# Side-chain substitutions in a nanobody against a terminase gp17-like protein

The target is a bacterial protein annotated as terminase large subunit gp17-like C-terminal domain-containing protein.

Target sequence: MTWVDIRTAYPNQWLIVEALEAYTDAQSQRILSRIAVIESCGDGGAAMKRYRELHNEYPSRELYFVHTSRQNLDIQERHWLGVRRGAAKVS

Starting nanobody, numbered sequentially along the chain: QLQLVESGGGLVQAGGSLRLSCTASGSSENMGWFRQGPGKEREFVASISSNGGSTYYVDSVKGRFTISRDNAKNTLYLQMNSLKSEDTAVYYCAAWGLGGREGDIHWGKGTRVTVSS

Predicted complex (target, then binder):
Amino acid sequence: MTWVDIRTAYPNQWLIVEALEAYTDAQSQRILSRIAVIESCGDGGAAMKRYRELHNEYPSRELYFVHTSRQNLDIQERHWLGVRRGAAKVS
Amino acid sequence: QLQLVESGGGLVQAGGSLRLSCTASGSSENMGWFRQGPGKEREFVASISSNGGSTYYVDSVKGRFTISRDNAKNTLYLQMNSLKSEDTAVYYCAAWGLGGREGDIHWGKGTRVTVSS
Repeated sequence: MTWVDIRTAYPNQWLIVEALEAYTDAQSQRILSRIAVIESCGDGGAAMKRYRELHNEYPSRELYFVHTSRQNLDIQERHWLGVRRGAAKVS
Repeated sequence: QLQLVESGGGLVQAGGSLRLSCTASGSSENMGWFRQGPGKEREFVASISSNGGSTYYVDSVKGRFTISRDNAKNTLYLQMNSLKSEDTAVYYCAAWGLGGREGDIHWGKGTRVTVSS
């Protein structure tokens, strides 16, 4: 599904979603082109709790917790300016 | 960069009370408390929406803990009553906007709570 499709099907609610197809653009934005809905959550705290559980169990899955009030899924690749992104990372 | 600083941890007897505070350096976000007990993973405790209108608690703390916030002071609170030895943990403040993934969650350094029997 696209983000537009998801917002139509799941209005005004917190979701756990998985990026099935995604890429990072030149502005370090993560673009999610194909998305699966994993769970619907009752509020933002429930979504945060559930996301943390799933992320800890399945760290390789590209999961997100997001509210469908977001018109655009503008996810930034998070980087600290001058930060060491792990000891083995060249940066 | 959003920075979160917790305070108010300490040693307390079972049945006692503590109030934790978390001061944020920036904008109001959806915020909450997590805790990590000895030998355990960090677990969710409670959350409050950015405007304070919605709260959520894990069942183990319902009726005993109250989350609140003062947006004029950029401060999050956790009032902990009827404390039990199982509440012993390092308590972490967390902030997240309308969501994201692990790297979009801001964490404090934690404050230690020890509940003695």

All structures and binding changes described here are computed predictions, not laboratory measurements.

## Round 1: N30->D

If N30->D is made in the starting nanobody, the initial reference, binding is predicted to be far poorer. Binder N30 only grazes target W14, and the mutant cannot be placed reliably on the target. Aspartate is nearly the same shape as asparagine, so the added charge or the lost amide donor may be responsible, though so faint a contact explains little.

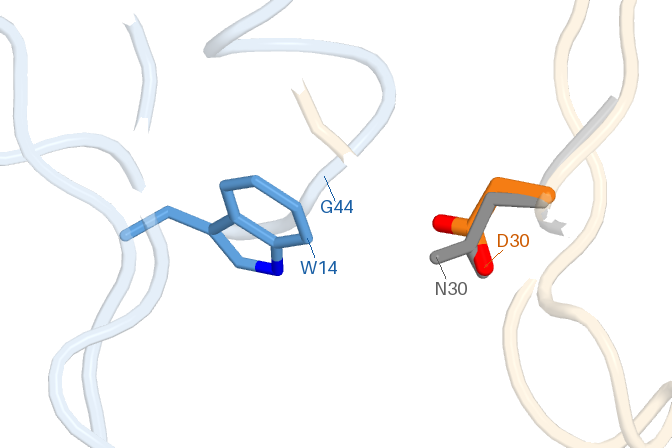
N30->D laid onto the reference pose near target W14 and G44, with the old side chain gray, the new one orange and target residues blue. Throughout, dashed lines are the polar contacts of just the one model drawn; the description keeps to bonds found in a majority of the models.

## Round 2: S47->K

Grafting S47->K onto the reference greatly loosens its predicted grip. Binder S47 lies just within reach of target G45, in a helix, and with lysine no dependable complex emerges. A long, charged side chain probably lacks room so close to the helix backbone.

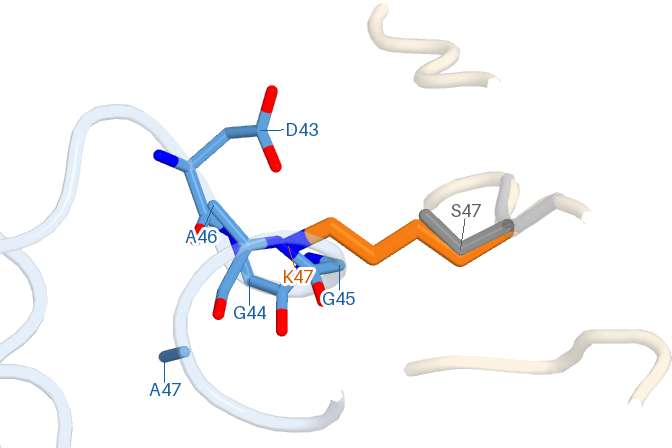
S47->K superimposed on the reference pose beside target residues D43 to A47.

## Round 3: Y56->N and G97->D

Here Y56->N with G97->D raises predicted binding, and the double mutant becomes the reference. Binder Y56 rests against target G45, A46 and K49. The smaller asparagine gives up K49, keeps the others and hydrogen bonds to target D43. Binder position 97 only brushes target W14, before and after.

The nanobody also shifts. Its N30 meets target G44, its R42 makes a backbone hydrogen bond to target R52, and its F44 moves from target G45 to M48. Binder R101 loses its salt bridge to target E77, and binder W107 leaves target M48. The bond to D43 plausibly helps, but neither mutation can be credited alone.

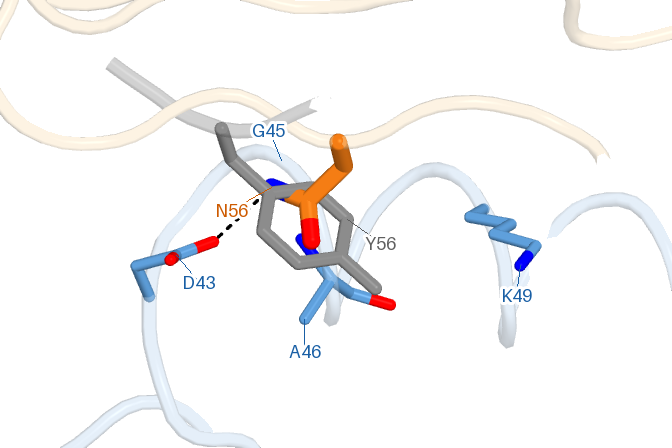
Y56->N with target D43, G45, A46 and K49.

## Round 4: S54->H

With S54->H, binding is expected to be comparable, and the reference stands. Serine and histidine both lie against target D43, which suggests that this position accepts a larger polar group without profiting from it.

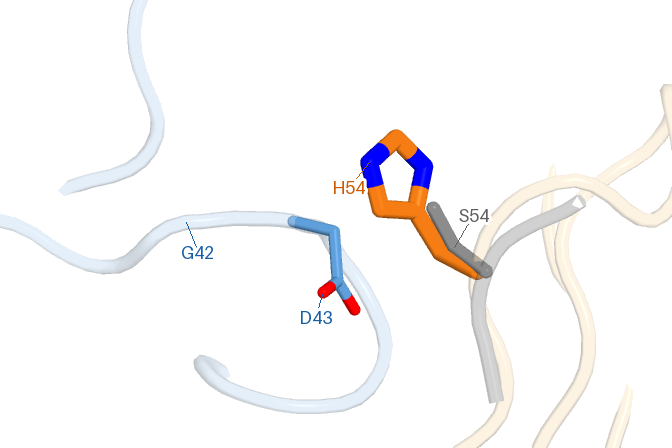
S54->H next to target G42 and D43.

## Round 5: N56->Y and W96->G

Introducing N56->Y and W96->G sharply weakens the modelled hold on the target, leaving no credible pose. The pair removes binder N56's hydrogen bond to target D43 and the indole of binder W96, which covers target G44, M48 and F65 and hydrogen bonds to the G44 backbone. Since the starting design docks with Y56, losing the tryptophan is the likelier cause, although it is not tested alone.

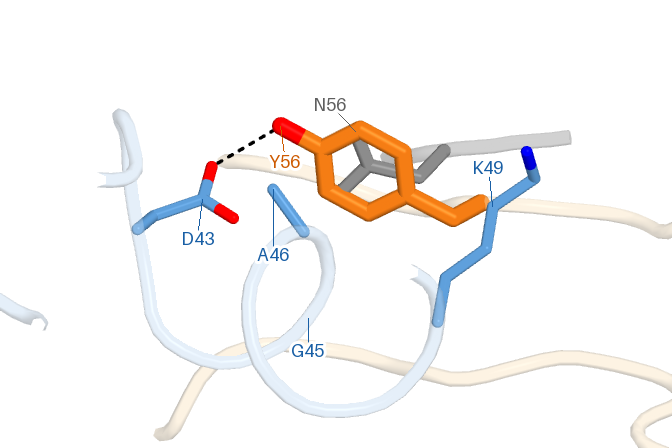
N56->Y among target D43, G45, A46 and K49.

## Round 6: D104->L

Here D104->L lowers predicted binding steeply. Binder D104 has no persistent partner in the reference, and leucine merely skims target R70, while binder S54 trades packing on target D43 for a hydrogen bond. These contacts do not explain so large a loss. Aspartate may instead support the shape or charge balance of the long CDR3 loop that carries it.

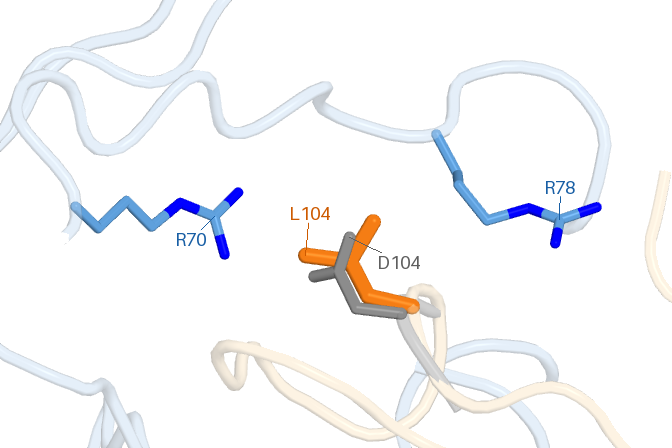
D104->L with target R70 and R78.

## Round 7: E102->T and D104->N

If E102->T and D104->N are made together, binding is expected to be much poorer. Binder E102 forms a salt bridge with target R52 and a backbone hydrogen bond to target Y51, whereas the mutant finds no reliable placement. Both mutations remove negative charge, which may be costly beside the target's arginines, but their effects cannot be separated.

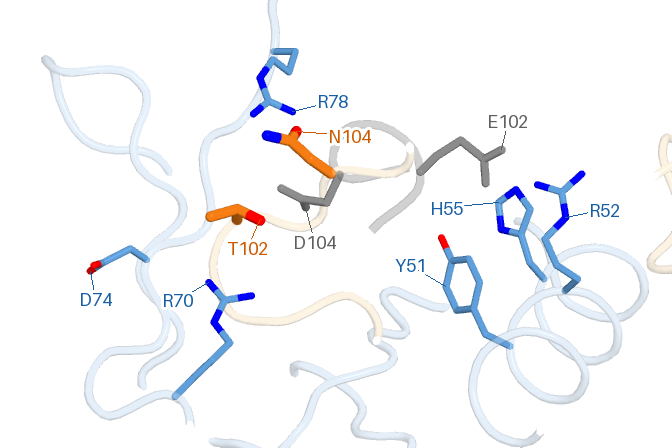
E102->T and D104->N overlaid on the reference pose, with target Y51, R52, H55, R70 and R78.

## Round 8: W96->N and E102->L

Grafting W96->N and E102->L onto the reference severely loosens its computed grip, and the binding mode becomes uncertain. Asparagine is probably too small and polar to replace the indole against target M48 and F65, and leucine cannot form the salt bridge to target R52. Either loss, or both, could account for the result.

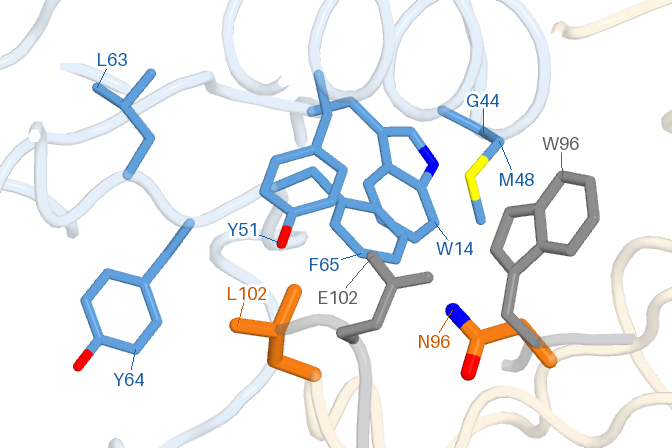
W96->N and E102->L placed on the reference pose, with target G44, M48, Y51 and F65.

## Round 9: D104->M and I105->L

Here D104->M with I105->L lowers modelled binding by a wide margin. Methionine reaches target I75 and H79, leucine keeps isoleucine's contacts with target M48 and F65, and binder S54 gains a hydrogen bond to target D43. The richer contacts give no warning of the outcome. Removing binder D104 is a reasonable suspect, given round 6, though altered branching at position 105 may contribute.

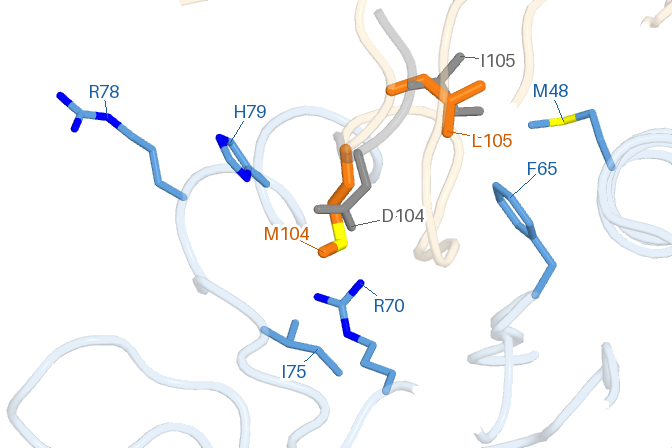
D104->M and I105->L with target M48, F65, I75 and H79.

## Round 10: W96->V and G100->Y

If W96->V is combined with G100->Y, binding is predicted to be far weaker, and no trustworthy complex results. Valine is hydrophobic but has neither the indole's reach nor its hydrogen bond to target G44. Tyrosine adds bulk where binder G100 pairs backbone to backbone with target F65, in a strand. The share of each mutation is unresolved.

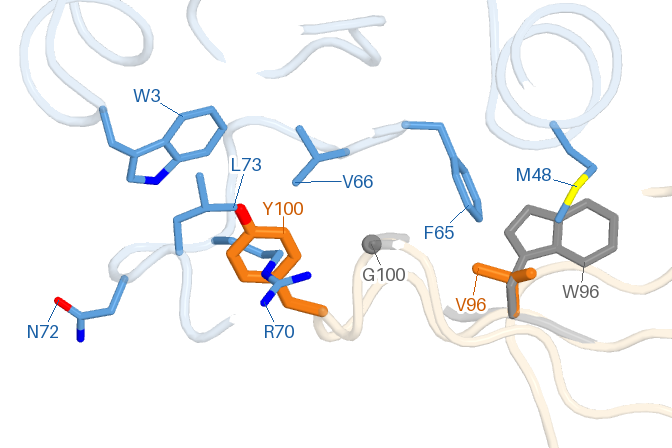
W96->V and G100->Y laid onto the reference pose, with target M48, F65, V66, R70 and L73.

## Round 11: L98->Y

Placing L98->Y in the reference greatly slackens its predicted hold. The main-chain hydrogen bond to target H67 survives, as does contact with target R70, and binder S54 gains a hydrogen bond to target D43. Tyrosine, however, loses leucine's packing against H67. A compact aliphatic group seems to fit here better than a long, flat ring.

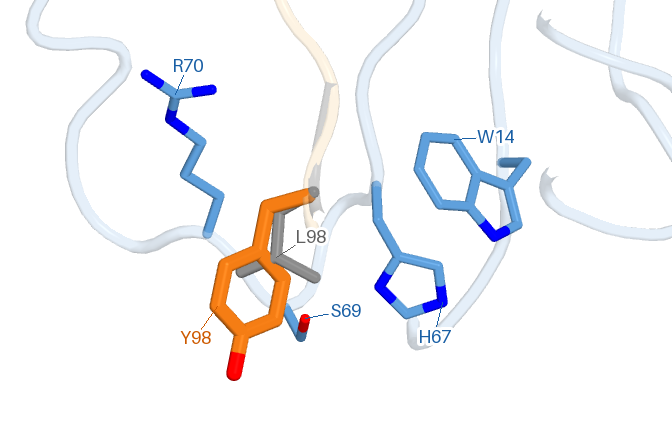
L98->Y beside target W14, H67, S69 and R70.

## Round 12: R101->T

Here R101->T keeps predicted binding about steady and is not carried forward. Threonine retains arginine's contact with target Y64 and adds target I75. Binder E102 loses its backbone hydrogen bond to target Y51 but touches target V83, binder D104 forms a salt bridge with target R70, and binder S54 hydrogen bonds to target D43. The gains and losses apparently balance.

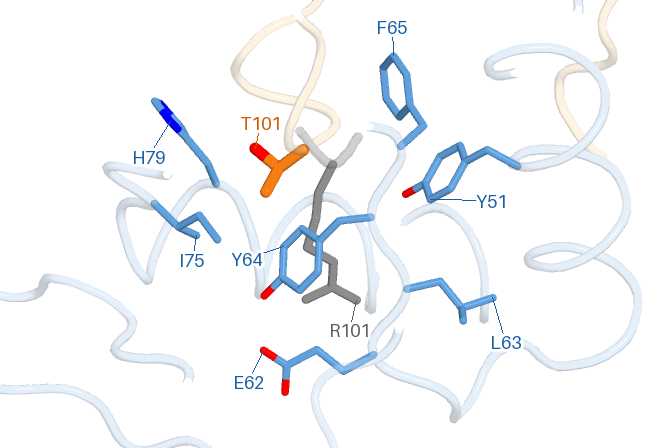
R101->T with target Y51, E62, Y64 and I75.

## Round 13: G100->M

If G100->M is made, binding is expected to be poorer. Methionine preserves the backbone pairing with target F65 and adds packing against target V66, R70, L73 and I75. Yet the pose shifts, and binder G99 loses its backbone hydrogen bond to target R70 while binder R101 regains its salt bridge to target E77. Reaching this largely hydrophobic patch from position 100 may cost more in loop geometry than it returns.

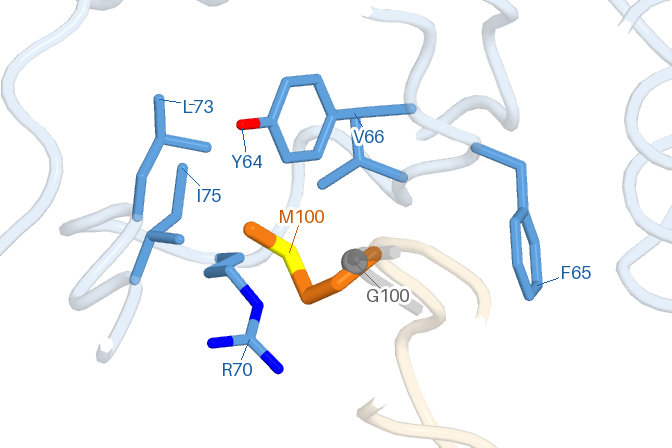
G100->M with target F65, V66, R70, L73 and I75.

## Round 14: N30->Y and G52->N

Grafting N30->Y and G52->N onto the reference loosens its modelled grip drastically. Binder residue 30 moves from target G44 to W14, while binder residue 52 makes no lasting contact in either form. The nanobody shifts, separating its S54 from target D43 and its N56 from target A46, and breaking the backbone bond between its L98 and target H67. The bulky tyrosine may push it out of register, though an indirect effect of G52->N remains possible.

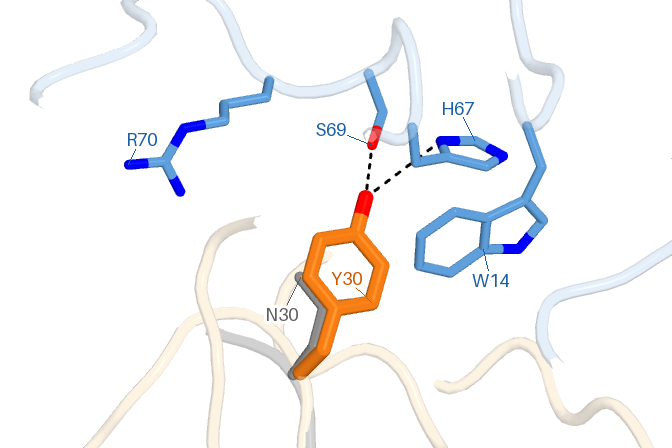
N30->Y with the reference binder laid onto the new pose, near target W14, H67, S69 and R70.

## Round 15: D97->V and E102->W

Here D97->V with E102->W sharply reduces computed binding, and no well-defined pose remains. Binder D97 hardly contacts target W14, whereas binder E102 pairs with target R52, which makes the lost salt bridge the more visible explanation. Both mutations exchange an acid for a hydrophobic group, however, and neither is isolated.

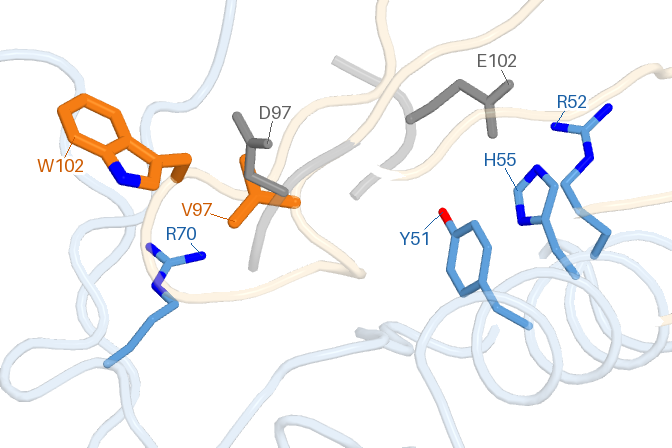
D97->V and E102->W superimposed on the reference pose, with target Y51, R52, H55 and R70.

## Round 16: G99->S

With G99->S, binding is predicted to be poorer. Glycine makes a backbone hydrogen bond to target R70, while serine touches target V66 and hydrogen bonds to the backbone of target L73. Binder E41 gains a hydrogen bond to target N56, but binder F44, S54 and N56 lose their packing on target M48, D43 and A46, respectively. A small polar group seems to offer too little here to offset those losses.

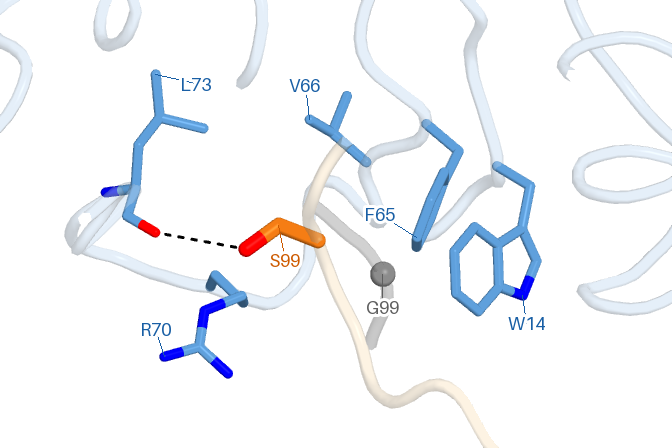
G99->S near target V66, R70 and L73.

## Round 17: S47->N

Adding S47->N to the reference greatly weakens its predicted grip. Asparagine presses on target G45, which serine only grazes, and binder N30, F44 and S54 lose their packing on target G44, M48 and D43, respectively. Together with round 2, this suggests that a larger residue at position 47 props the surfaces apart.

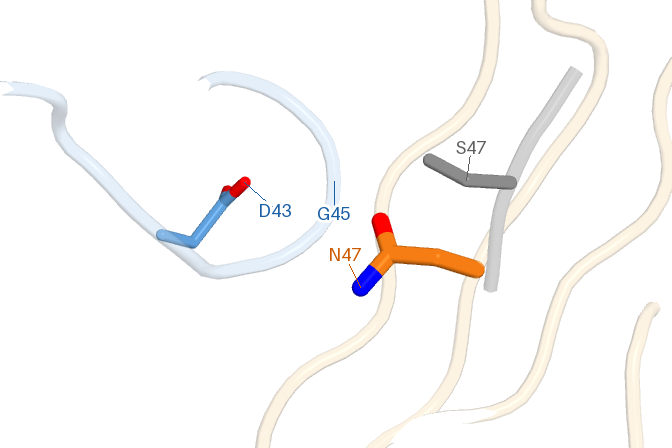
S47->N beside target D43 and G45.

## Round 18: G99->R and D104->G

Here G99->R with D104->G lowers predicted binding severely. The nanobody adopts a different pose, in which its residue 99 leaves target R70 to brush A36 and I38, and its G104 skims target M1 and D5. Adding a positive charge while removing a negative one may disfavor the site around target R70, but neither mutation can be blamed alone.

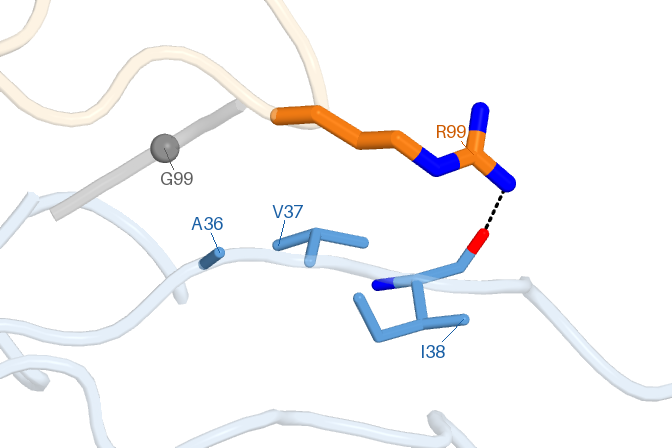
G99->R with the reference binder laid onto the new pose, near target A36, V37 and I38.

## Round 19: G99->F

If G99->F is made, binding is predicted to be far better, and this variant becomes the reference. In place of glycine's backbone hydrogen bond to target R70, phenylalanine nestles among target Y64, V66, R70, L73 and I75. Binder L98 gains packing on target W14, and binder S54 and R101 hydrogen bond to target D43 and Y64, respectively. In exchange, binder R42 loses its backbone bond to target R52, binder F44 leaves target M48, and binder N56 leaves target G45.

Burial of the ring in a largely nonpolar patch probably supplies the gain. Serine is too small and polar to do the same, and methionine at position 100 reaches much the same patch only with a shift in pose.

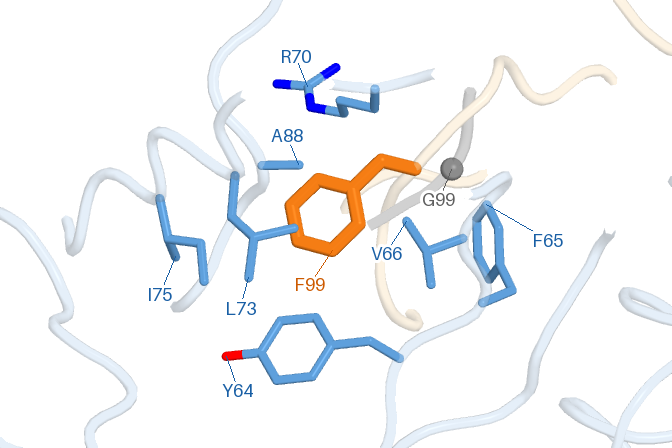
G99->F with target Y64, V66, R70, L73 and I75.

## The design with Y56->N, G97->D and G99->F

The highest-ranked design carries Y56->N, G97->D and G99->F. Its predicted binding is far better than that of the start, and its interface is modelled with confidence.

Final sequence: QLQLVESGGGLVQAGGSLRLSCTASGSSENMGWFRQGPGKEREFVASISSNGGSTNYVDSVKGRFTISRDNAKNTLYLQMNSLKSEDTAVYYCAAWDLFGREGDIHWGKGTRVTVSS

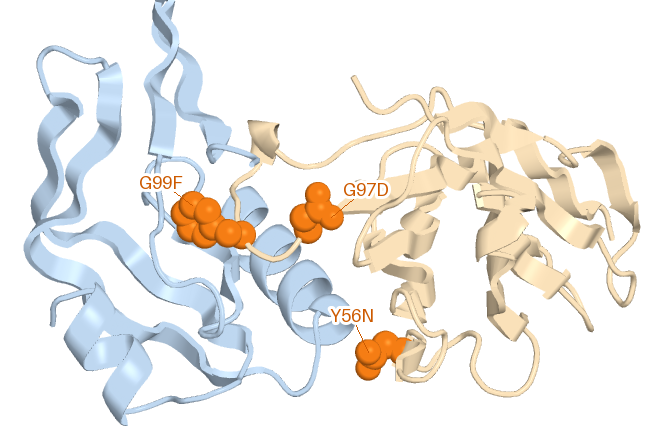
The whole final complex, with the target pale blue, the binder pale orange and the side chains that differ from the start as orange spheres.

## What the target asks of a binder

The predictions favor a CDR3 that combines backbone pairing with well-placed hydrophobic groups. Binder L98 and G100 hydrogen bond to the main chain of target H67 and F65, and both fare better than the larger replacements tried. Between them, phenylalanine at 99 covers the patch around target V66, L73 and I75, giving the clearest gain from a single mutation. Binder W96 and I105 cover target M48 and F65, while binder F34 and W107 lie against target R52.

Around this core, the predictions favor glutamate at binder 102 to pair with target R52, aspartate at 104 despite its lack of a steady partner, and asparagine at 56 to bond with target D43, accompanied by aspartate at 97. The evidence for binder positions 56, 96, 97, 102 and 105 comes only from paired mutations. Near target G44 and G45, the modest, neutral side chains of binder N30 and S47 are preferred, while binder positions 54 and 101 tolerate the substitutions tried.

The changes to avoid in the binder are extra bulk at 47, 98 or 100, an acid at 30, a small polar group at 99, a smaller residue at 96, and loss of the acids at 102 and 104. Added contacts appear to help only when the backbone pairing and hydrophobic core stay in place.